A serine near the start of a helix lies amid the site studied here, on a STAS domain-containing protein from Acidobacteriota. The binder was a nanobody, mutated in steps that were each compared with the running best. All structures and binding effects were computed rather than measured, and may be mistaken.

Target sequence, possibly one domain of the protein: MILQFTKRQIEPGMTSLEIRGSIHCGPECARLERQVEELIGISETRVILDMAGVTHMDSAAIGSLVRCLVKLKKAGGGLRMACAQPMVDYCLKITKLDKMLPNYGSVGEAAMGFSAAGTAQA

Starting nanobody, numbered sequentially along the chain: QVQLQESGGGLVQAGGSLRLSCAASGITFSHFILAWYRQTPGKQRERIAIIFDGDLSLYVDSVKGRFTISRDDAKNTMYLQMNSLIPEDTAVYYCNLLSARGGKEKNFWGRGTQVTVSS

Computed backbone of the complex, before any changes:
Amino acid sequence: MILQFTKRQIEPGMTSLEIRGSIHCGPECARLERQVEELIGISETRVILDMAGVTHMDSAAIGSLVRCLVKLKKAGGGLRMACAQPMVDYCLKITKLDKMLPNYGSVGEAAMGFSAAGTAQA
Amino acid sequence: QVQLQESGGGLVQAGGSLRLSCAASGITFSHFILAWYRQTPGKQRERIAIIFDGDLSLYVDSVKGRFTISRDDAKNTMYLQMNSLIPEDTAVYYCNLLSARGGKEKNFWGRGTQVTVSS
Repeated sequence: MILQFTKRQIEPGMTSLEIRGSIHCGPECARLERQVEELIGISETRVILDMAGVTHMDSAAIGSLVRCLVKLKKAGGGLRMACAQPMVDYCLKITKLDKMLPNYGSVGEAAMGFSAAGTAQA
Repeated sequence: QVQLQESGGGLVQAGGSLRLSCAASGITFSHFILAWYRQTPGKQRERIAIIFDGDLSLYVDSVKGRFTISRDDAKNTMYLQMNSLIPEDTAVYYCNLLSARGGKEKNFWGRGTQVTVSS
């Protein structure tokens, strides 16, 4: 499956990035990181990765998620995930990153409290 | 057959430095997440440093600013530079290589190297 991204603004400063396909290291990771950099460039610094359509993701992609999180935090925002499959959750748990990159049951849940609790703007 | 060889441990006085190495054979580091763990008797292993491909690394607060993890994928070797050592750093240190690809987990551990920091 060819990797596809769809951006949808939830509110000013908050965007969901829908991901469909498989994420392996190399070109897919670079494309994901570029999507996040583009959002930072337009001041959309609270980003929700909608992972419902991710059919496969290997541990190499975890590094790209962490790079995105670090960049978003430096920009005053943050990164959350929604609907990530068990393999992604497992990789985050064994690397002790699961609390830094929480996985929500829906984009709506991931958006709740993001404007108040998940940003460095206080 | 994958083998991890840790080296560089030993006895050092407080304030001193050590450099740990972990060399891999039978596998390449490419696409692996690399980490250093440590363990004291009676406690669970603690991941103290982790490094992804490229230069991204993360540390627990107790070692941040004192320890530096690095990787040399061309040499299949990972390092932990340990500065300003304190007695609380005394532990067995383990290298760890982790990959989860194609529904298969590959999780390799070294045998550990003792680090002892005397006051």

The first step was G103Y in the nanobody's CDR3 loop, where glycine only grazed the target's Met87. The variant outperformed the start in silico and became the running best. Tyr103 lay against the target's Pro86, Met87 and Tyr90 and hydrogen-bonded to the Met87 backbone. Its ring probably helped by covering a nonpolar helix surface that glycine had left open.

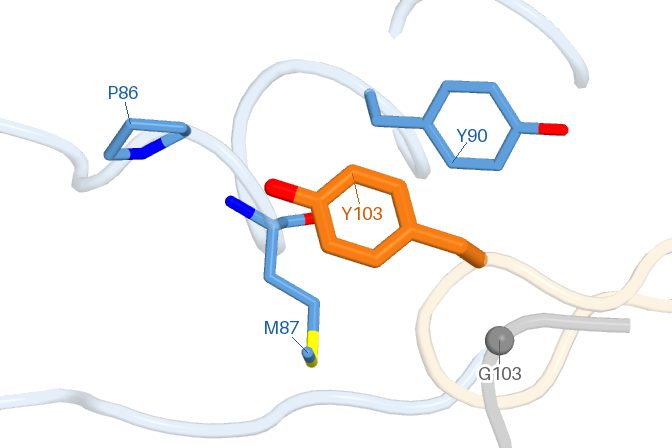
G103Y beside Pro86, Met87 and Tyr90, with the old residue gray, the new one orange and the target's residues blue. Each close-up shows one of several predicted models, with close polar atoms joined by dashes; the text follows the consensus of the predictions, so the two can differ.

Next came L98I+E105H in CDR3. Leu98 had rested on the target's Thr95, while Glu105 hydrogen-bonded to Tyr90 and touched Ile94. Predicted affinity was higher, and both mutations were carried forward. The new residues kept the same partners, but the loop between them gained contacts, including a backbone hydrogen bond from the nanobody's Gly102 to the target's Met57. The loop may have settled better, though neither mutation could be credited alone.

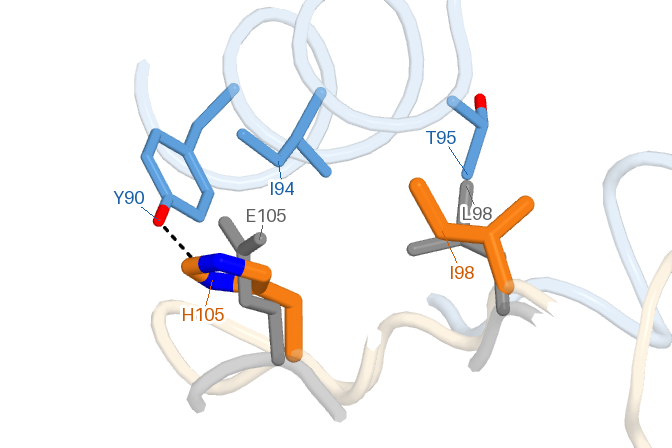
L98I+E105H with the target's Tyr90, Ile94 and Thr95.

I33V+D53N changed a CDR1 isoleucine that touched the target's Ser59 and Thr95, and a CDR2 aspartate at the edge of Arg67. The pair scored below the running best. Asn53 made a backbone hydrogen bond to Arg67, but the shorter Val33 lost Thr95 and scarcely reached Ser59. Either the lost packing or the removal of a negative charge near arginine could have been responsible.

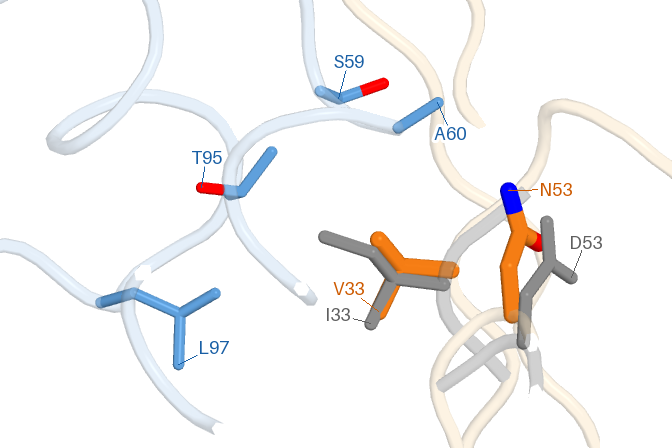
I33V+D53N, shown with the target's Ser59, Ala60, Thr95 and Leu97.

G102A added a methyl group to the CDR3 glycine whose backbone bonded to the target's Met57. This was expected to hurt binding and was dropped. Ala102 touched the target's Met87, but the bond to Met57 disappeared, suggesting that a side chain disturbed the loop's close approach.

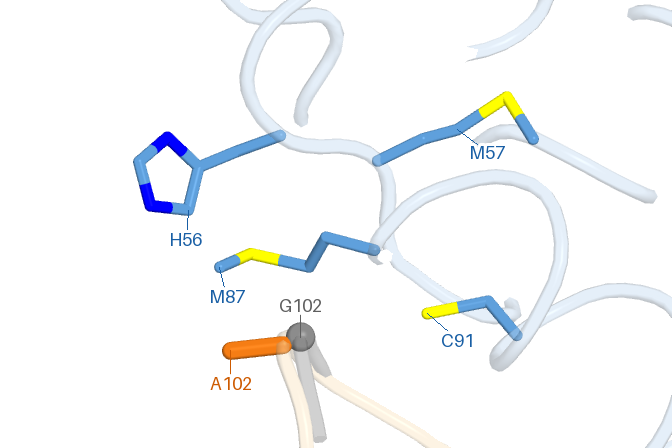
G102A among the target's His56, Met57, Met87 and Cys91.

S99K replaced a CDR3 serine that only brushed the target's Ser59. Predicted affinity was essentially unchanged, so serine stayed. Lysine made just as little contact, and its length and charge apparently found no partner.

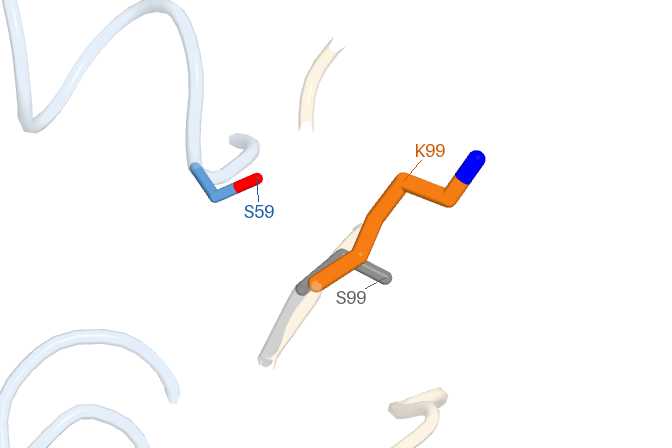
S99K near the target's Ser59.

Y103F removed the hydroxyl from the nanobody tyrosine that covered the target's Pro86, Met87 and Tyr90 and bonded to the Met87 backbone. It scored level with the running best, which kept tyrosine. Phe103 preserved the packing without the hydrogen bond, implying that the ring supplied most of the earlier gain.

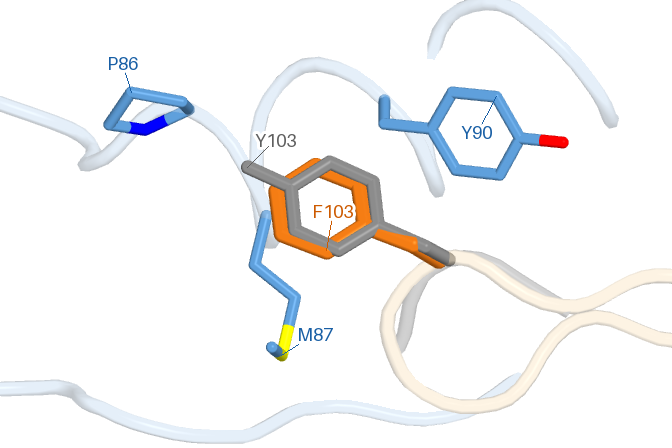
Y103F with the target's Pro86, Met87 and Tyr90.

G54M+R101P altered a CDR2 glycine on the fringe of the target's Arg67 and a CDR3 arginine that leaned on Asp58. The variant underperformed badly in silico. No reliable complex was predicted, so contacts could not explain the result. Proline may have constrained CDR3, or CDR2 may have needed glycine's flexibility.

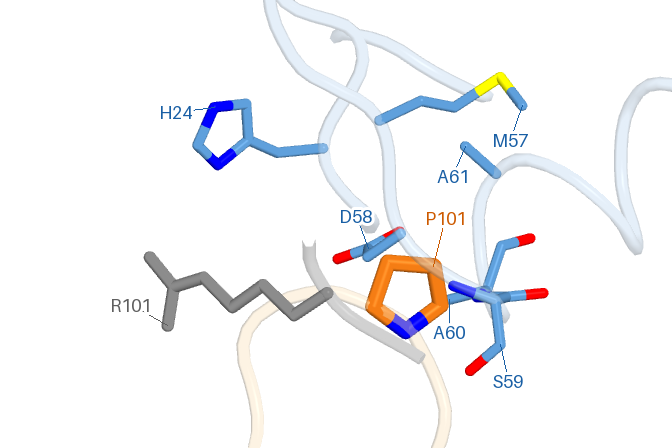
R101P laid onto the earlier design's pose, near the target's Met57, Asp58 and Ser59.

A100N targeted the CDR3 alanine that touched the target's Cys91 and used its backbone to hydrogen-bond with both the backbone and side chain of Ser59. Predicted affinity was far lower. Asn100 still touched Cys91 and bonded to the Met57 backbone, but the Ser59 bonds vanished, as did the link from the nanobody's Gly102 to Met57. A polar amide in this partly nonpolar recess probably pulled the loop out of register.

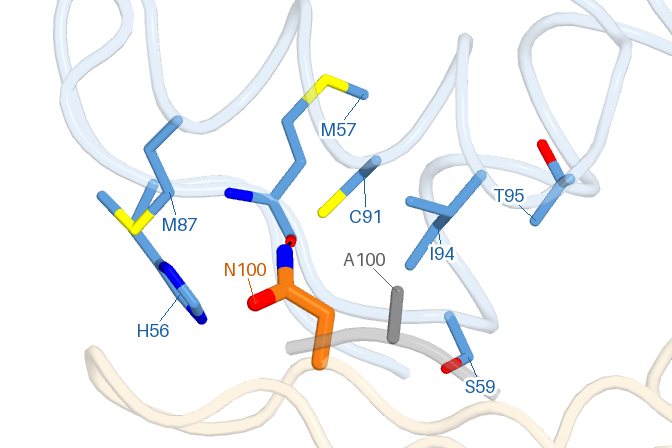
A100N amid the target's Met57, Ser59, Cys91, Ile94 and Thr95.

In Y103H+H105T, the nanobody exchanged the tyrosine lying on the target's Pro86, Met87 and Tyr90, and the histidine that bonded to Tyr90 and touched Ile94. The combination scored below the running best. His103 ended up loosely beside the target's Thr55 and His56, while Thr105 contacted Met87 and Tyr90 without the hydrogen bond. Gly102 also lost its bond to Met57. The loop seemed to have rearranged, and new contacts elsewhere did not compensate.

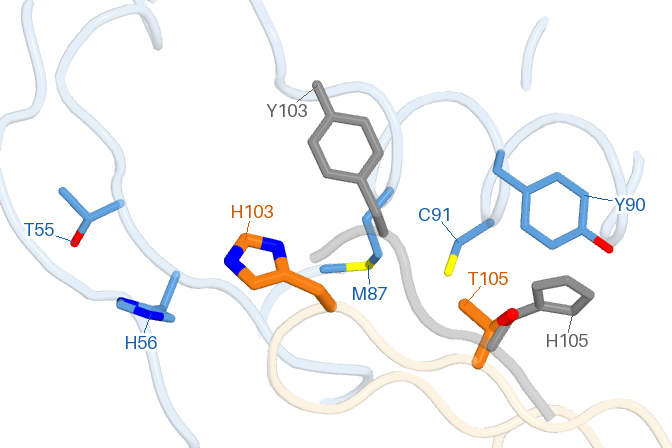
Y103H+H105T, with the old binder laid onto the new pose, near the target's Thr55, His56, Met87 and Tyr90.

F52Y+I98L added a hydroxyl to the CDR2 phenylalanine seated on the target's Gly63, Val66 and Leu97, and restored leucine where Ile98 touched Thr95. It was expected to hurt binding greatly. Tyr52 kept Val66 but left Gly63 and Leu97, bonding instead to the Thr95 backbone. The nanobody's framework Arg47 lost its hydrogen bonds to the backbone of Thr95 and Lys96, and sat near that lysine's like charge. Leu98 still touched Thr95, so the hydroxyl was the likelier cause, though it was not tested alone.

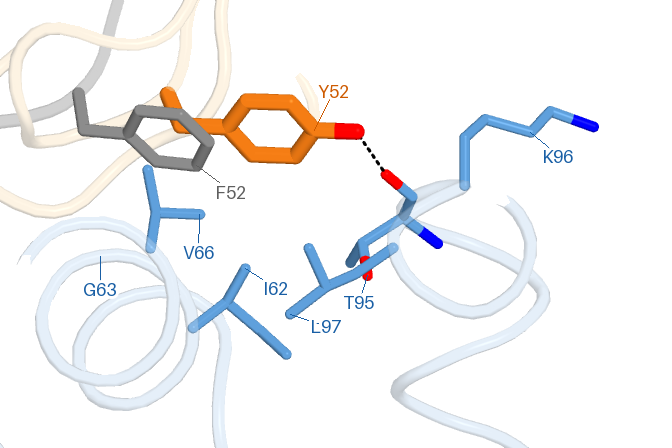
F52Y with the target's Gly63, Val66, Thr95, Lys96 and Leu97.

F52L+A100G shrank two nanobody residues, the phenylalanine on the target's Gly63, Val66 and Leu97 and the alanine at Ser59 and Cys91. The design scored far below the running best and yielded no trustworthy binding arrangement. Reduced nonpolar packing and a looser CDR3 were both plausible causes.

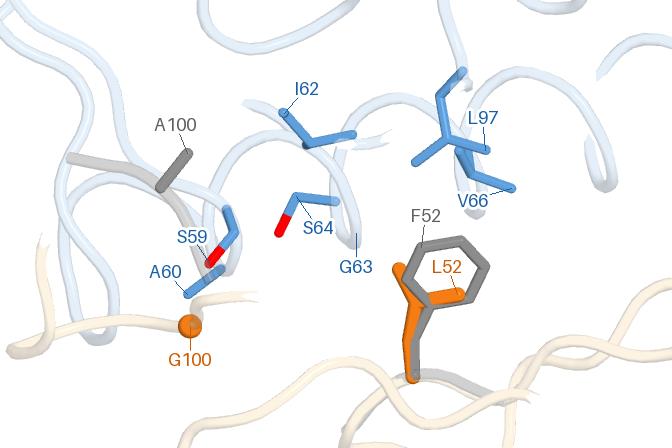
F52L+A100G laid onto the earlier design's pose, near the target's Ser59, Gly63, Val66 and Leu97.

G102P put a rigid ring in place of the nanobody glycine bonded to the target's Met57. Predicted affinity fell sharply. Pro102 touched the target's His56, but the Met57 bond was gone, and neighboring Tyr103 lost Pro86 and its hydrogen bond to Met87. Proline has no backbone NH and allows few conformations, either of which could have upset the loop.

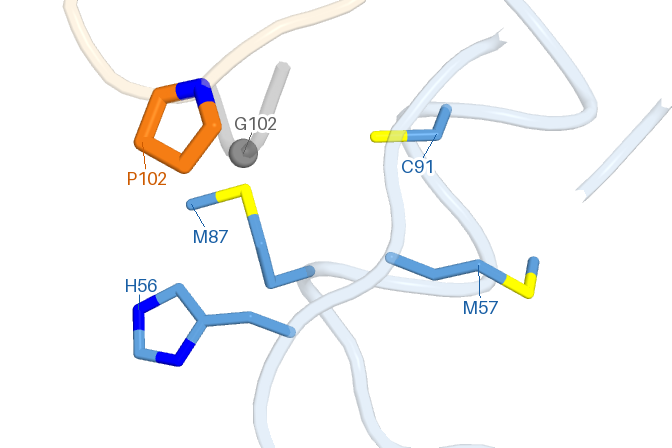
G102P among the target's His56, Met57, Met87 and Cys91.

G102T offered a small polar side chain at the same Met57-bonded glycine. It underperformed in silico. Thr102 retained the backbone bond, added a side-chain bond to the Met57 backbone and touched the target's Met87, yet Tyr103 again lost Pro86 and its hydrogen bond. Keeping the Met57 link was therefore not enough, and side chains here seemed to interfere with the loop's fit.

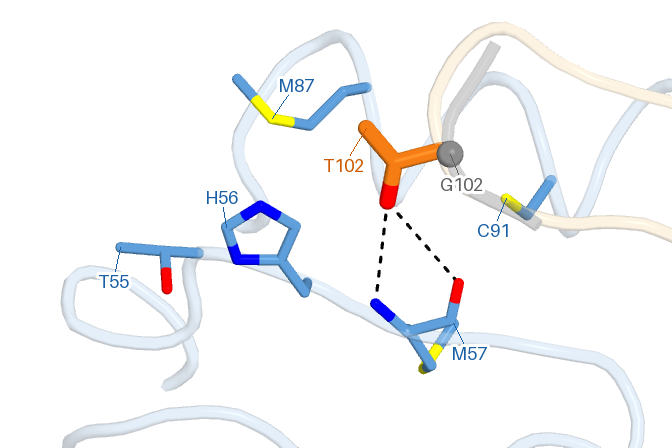
G102T beside the target's Thr55, His56, Met57 and Met87.

A100N+G102L replaced both CDR3 residues whose backbones bonded to the target's Ser59 and Met57. Predicted affinity was much lower, and the complex could not be modelled with confidence. This agreed with the earlier asparagine result and the apparent need for glycine, although leucine's own effect was not isolated.

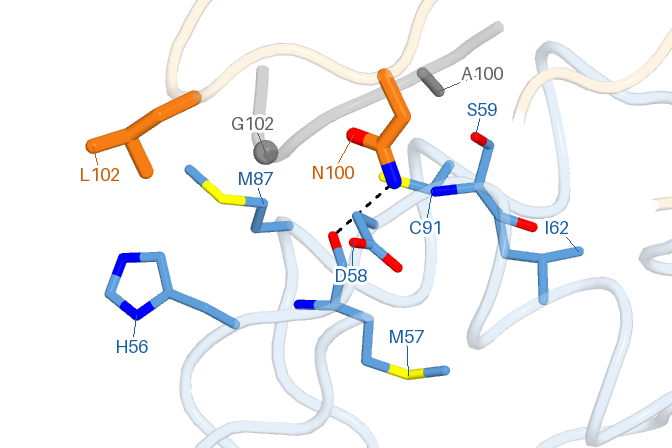
A100N+G102L with the target's His56, Met57, Asp58, Ser59 and Cys91.

A100V+R101D changed the nanobody alanine at the target's Ser59 and Cys91, along with the arginine resting on Asp58. The pair outperformed the running best in silico and took its place. Val100 kept the backbone hydrogen bonds to Ser59 and nestled against Asp58, Ser59, Cys91 and Thr95. Asp101 bonded to the target's His56, despite lying near the like charge of Asp58. Valine probably filled the recess without asparagine's polar demands, but the gain could have come from either mutation.

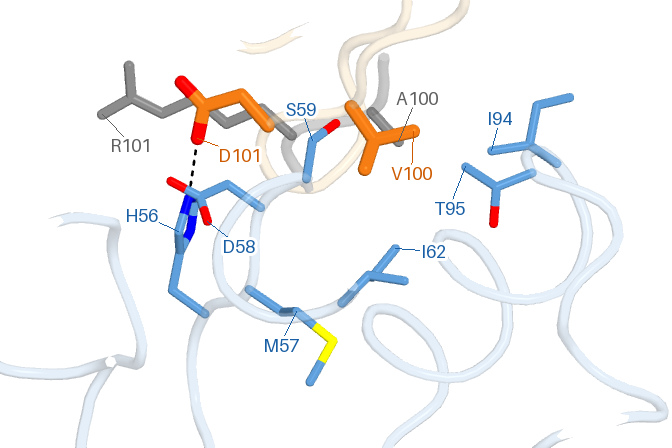
A100V+R101D with the target's His56, Asp58, Ser59, Ile94 and Thr95.

H31G removed a CDR1 histidine that lightly touched the target's Cys25 and Ser59. The mutation was neutral in silico and was not kept. Gly31 still grazed Ser59, and the histidine had apparently contributed little.

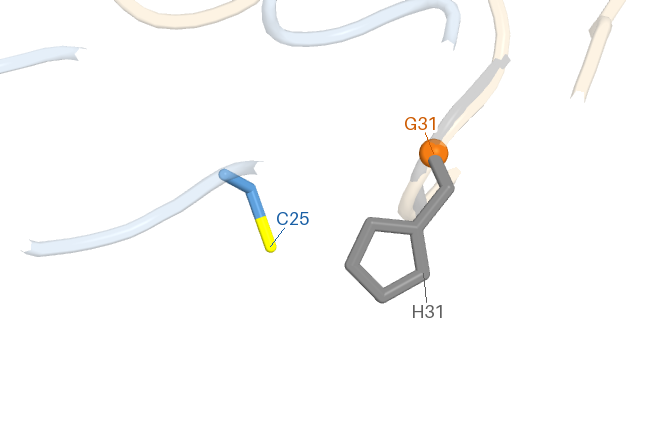
H31G near the target's Cys25.

The best design overall carried L98I+A100V+R101D+G103Y+E105H, all in CDR3. It scored far above the start, and its modelled interface was confident.

Final nanobody sequence: QVQLQESGGGLVQAGGSLRLSCAASGITFSHFILAWYRQTPGKQRERIAIIFDGDLSLYVDSVKGRFTISRDDAKNTMYLQMNSLIPEDTAVYYCNLISVDGYKHKNFWGRGTQVTVSS

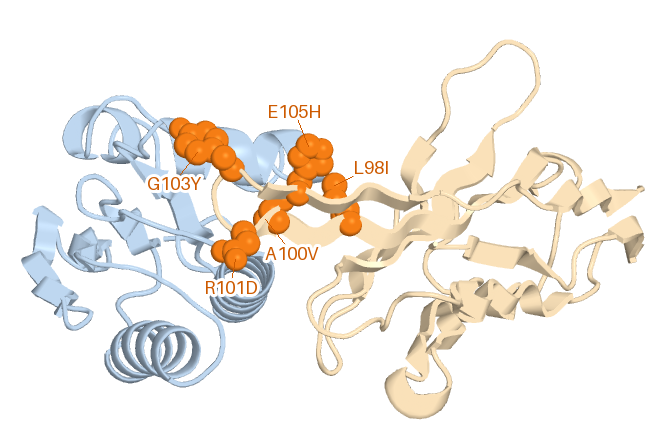
The final complex, with the target pale blue, the nanobody pale orange and side chains that differ from the start as orange spheres.

The predictions favored a CDR3 whose backbone paired with the target's Ser59 and Met57, with a compact nonpolar residue such as valine at nanobody position 100 and glycine at 102. They also favored tyrosine or phenylalanine at 103, over the target's Met87 and Tyr90. Ile98 against the target's Ile94 and Thr95, His105 bonded to Tyr90 and Asp101 bonded to His56 belonged to the favored design, though each arrived in a pair.

Outside CDR3, the models supported keeping Phe52 on the target's Gly63, Val66 and Leu97, Ile33 on Ser59 and Thr95, and Arg47 bonded to the backbone of Thr95 and Lys96. Nanobody positions 31 and 99 tolerated the changes tried. The predictions disfavored asparagine at 100, every side chain tried at 102, and pairs that replaced Phe52 or put proline at 101. A new hydrogen bond was not expected to help when it came at the cost of the existing fit.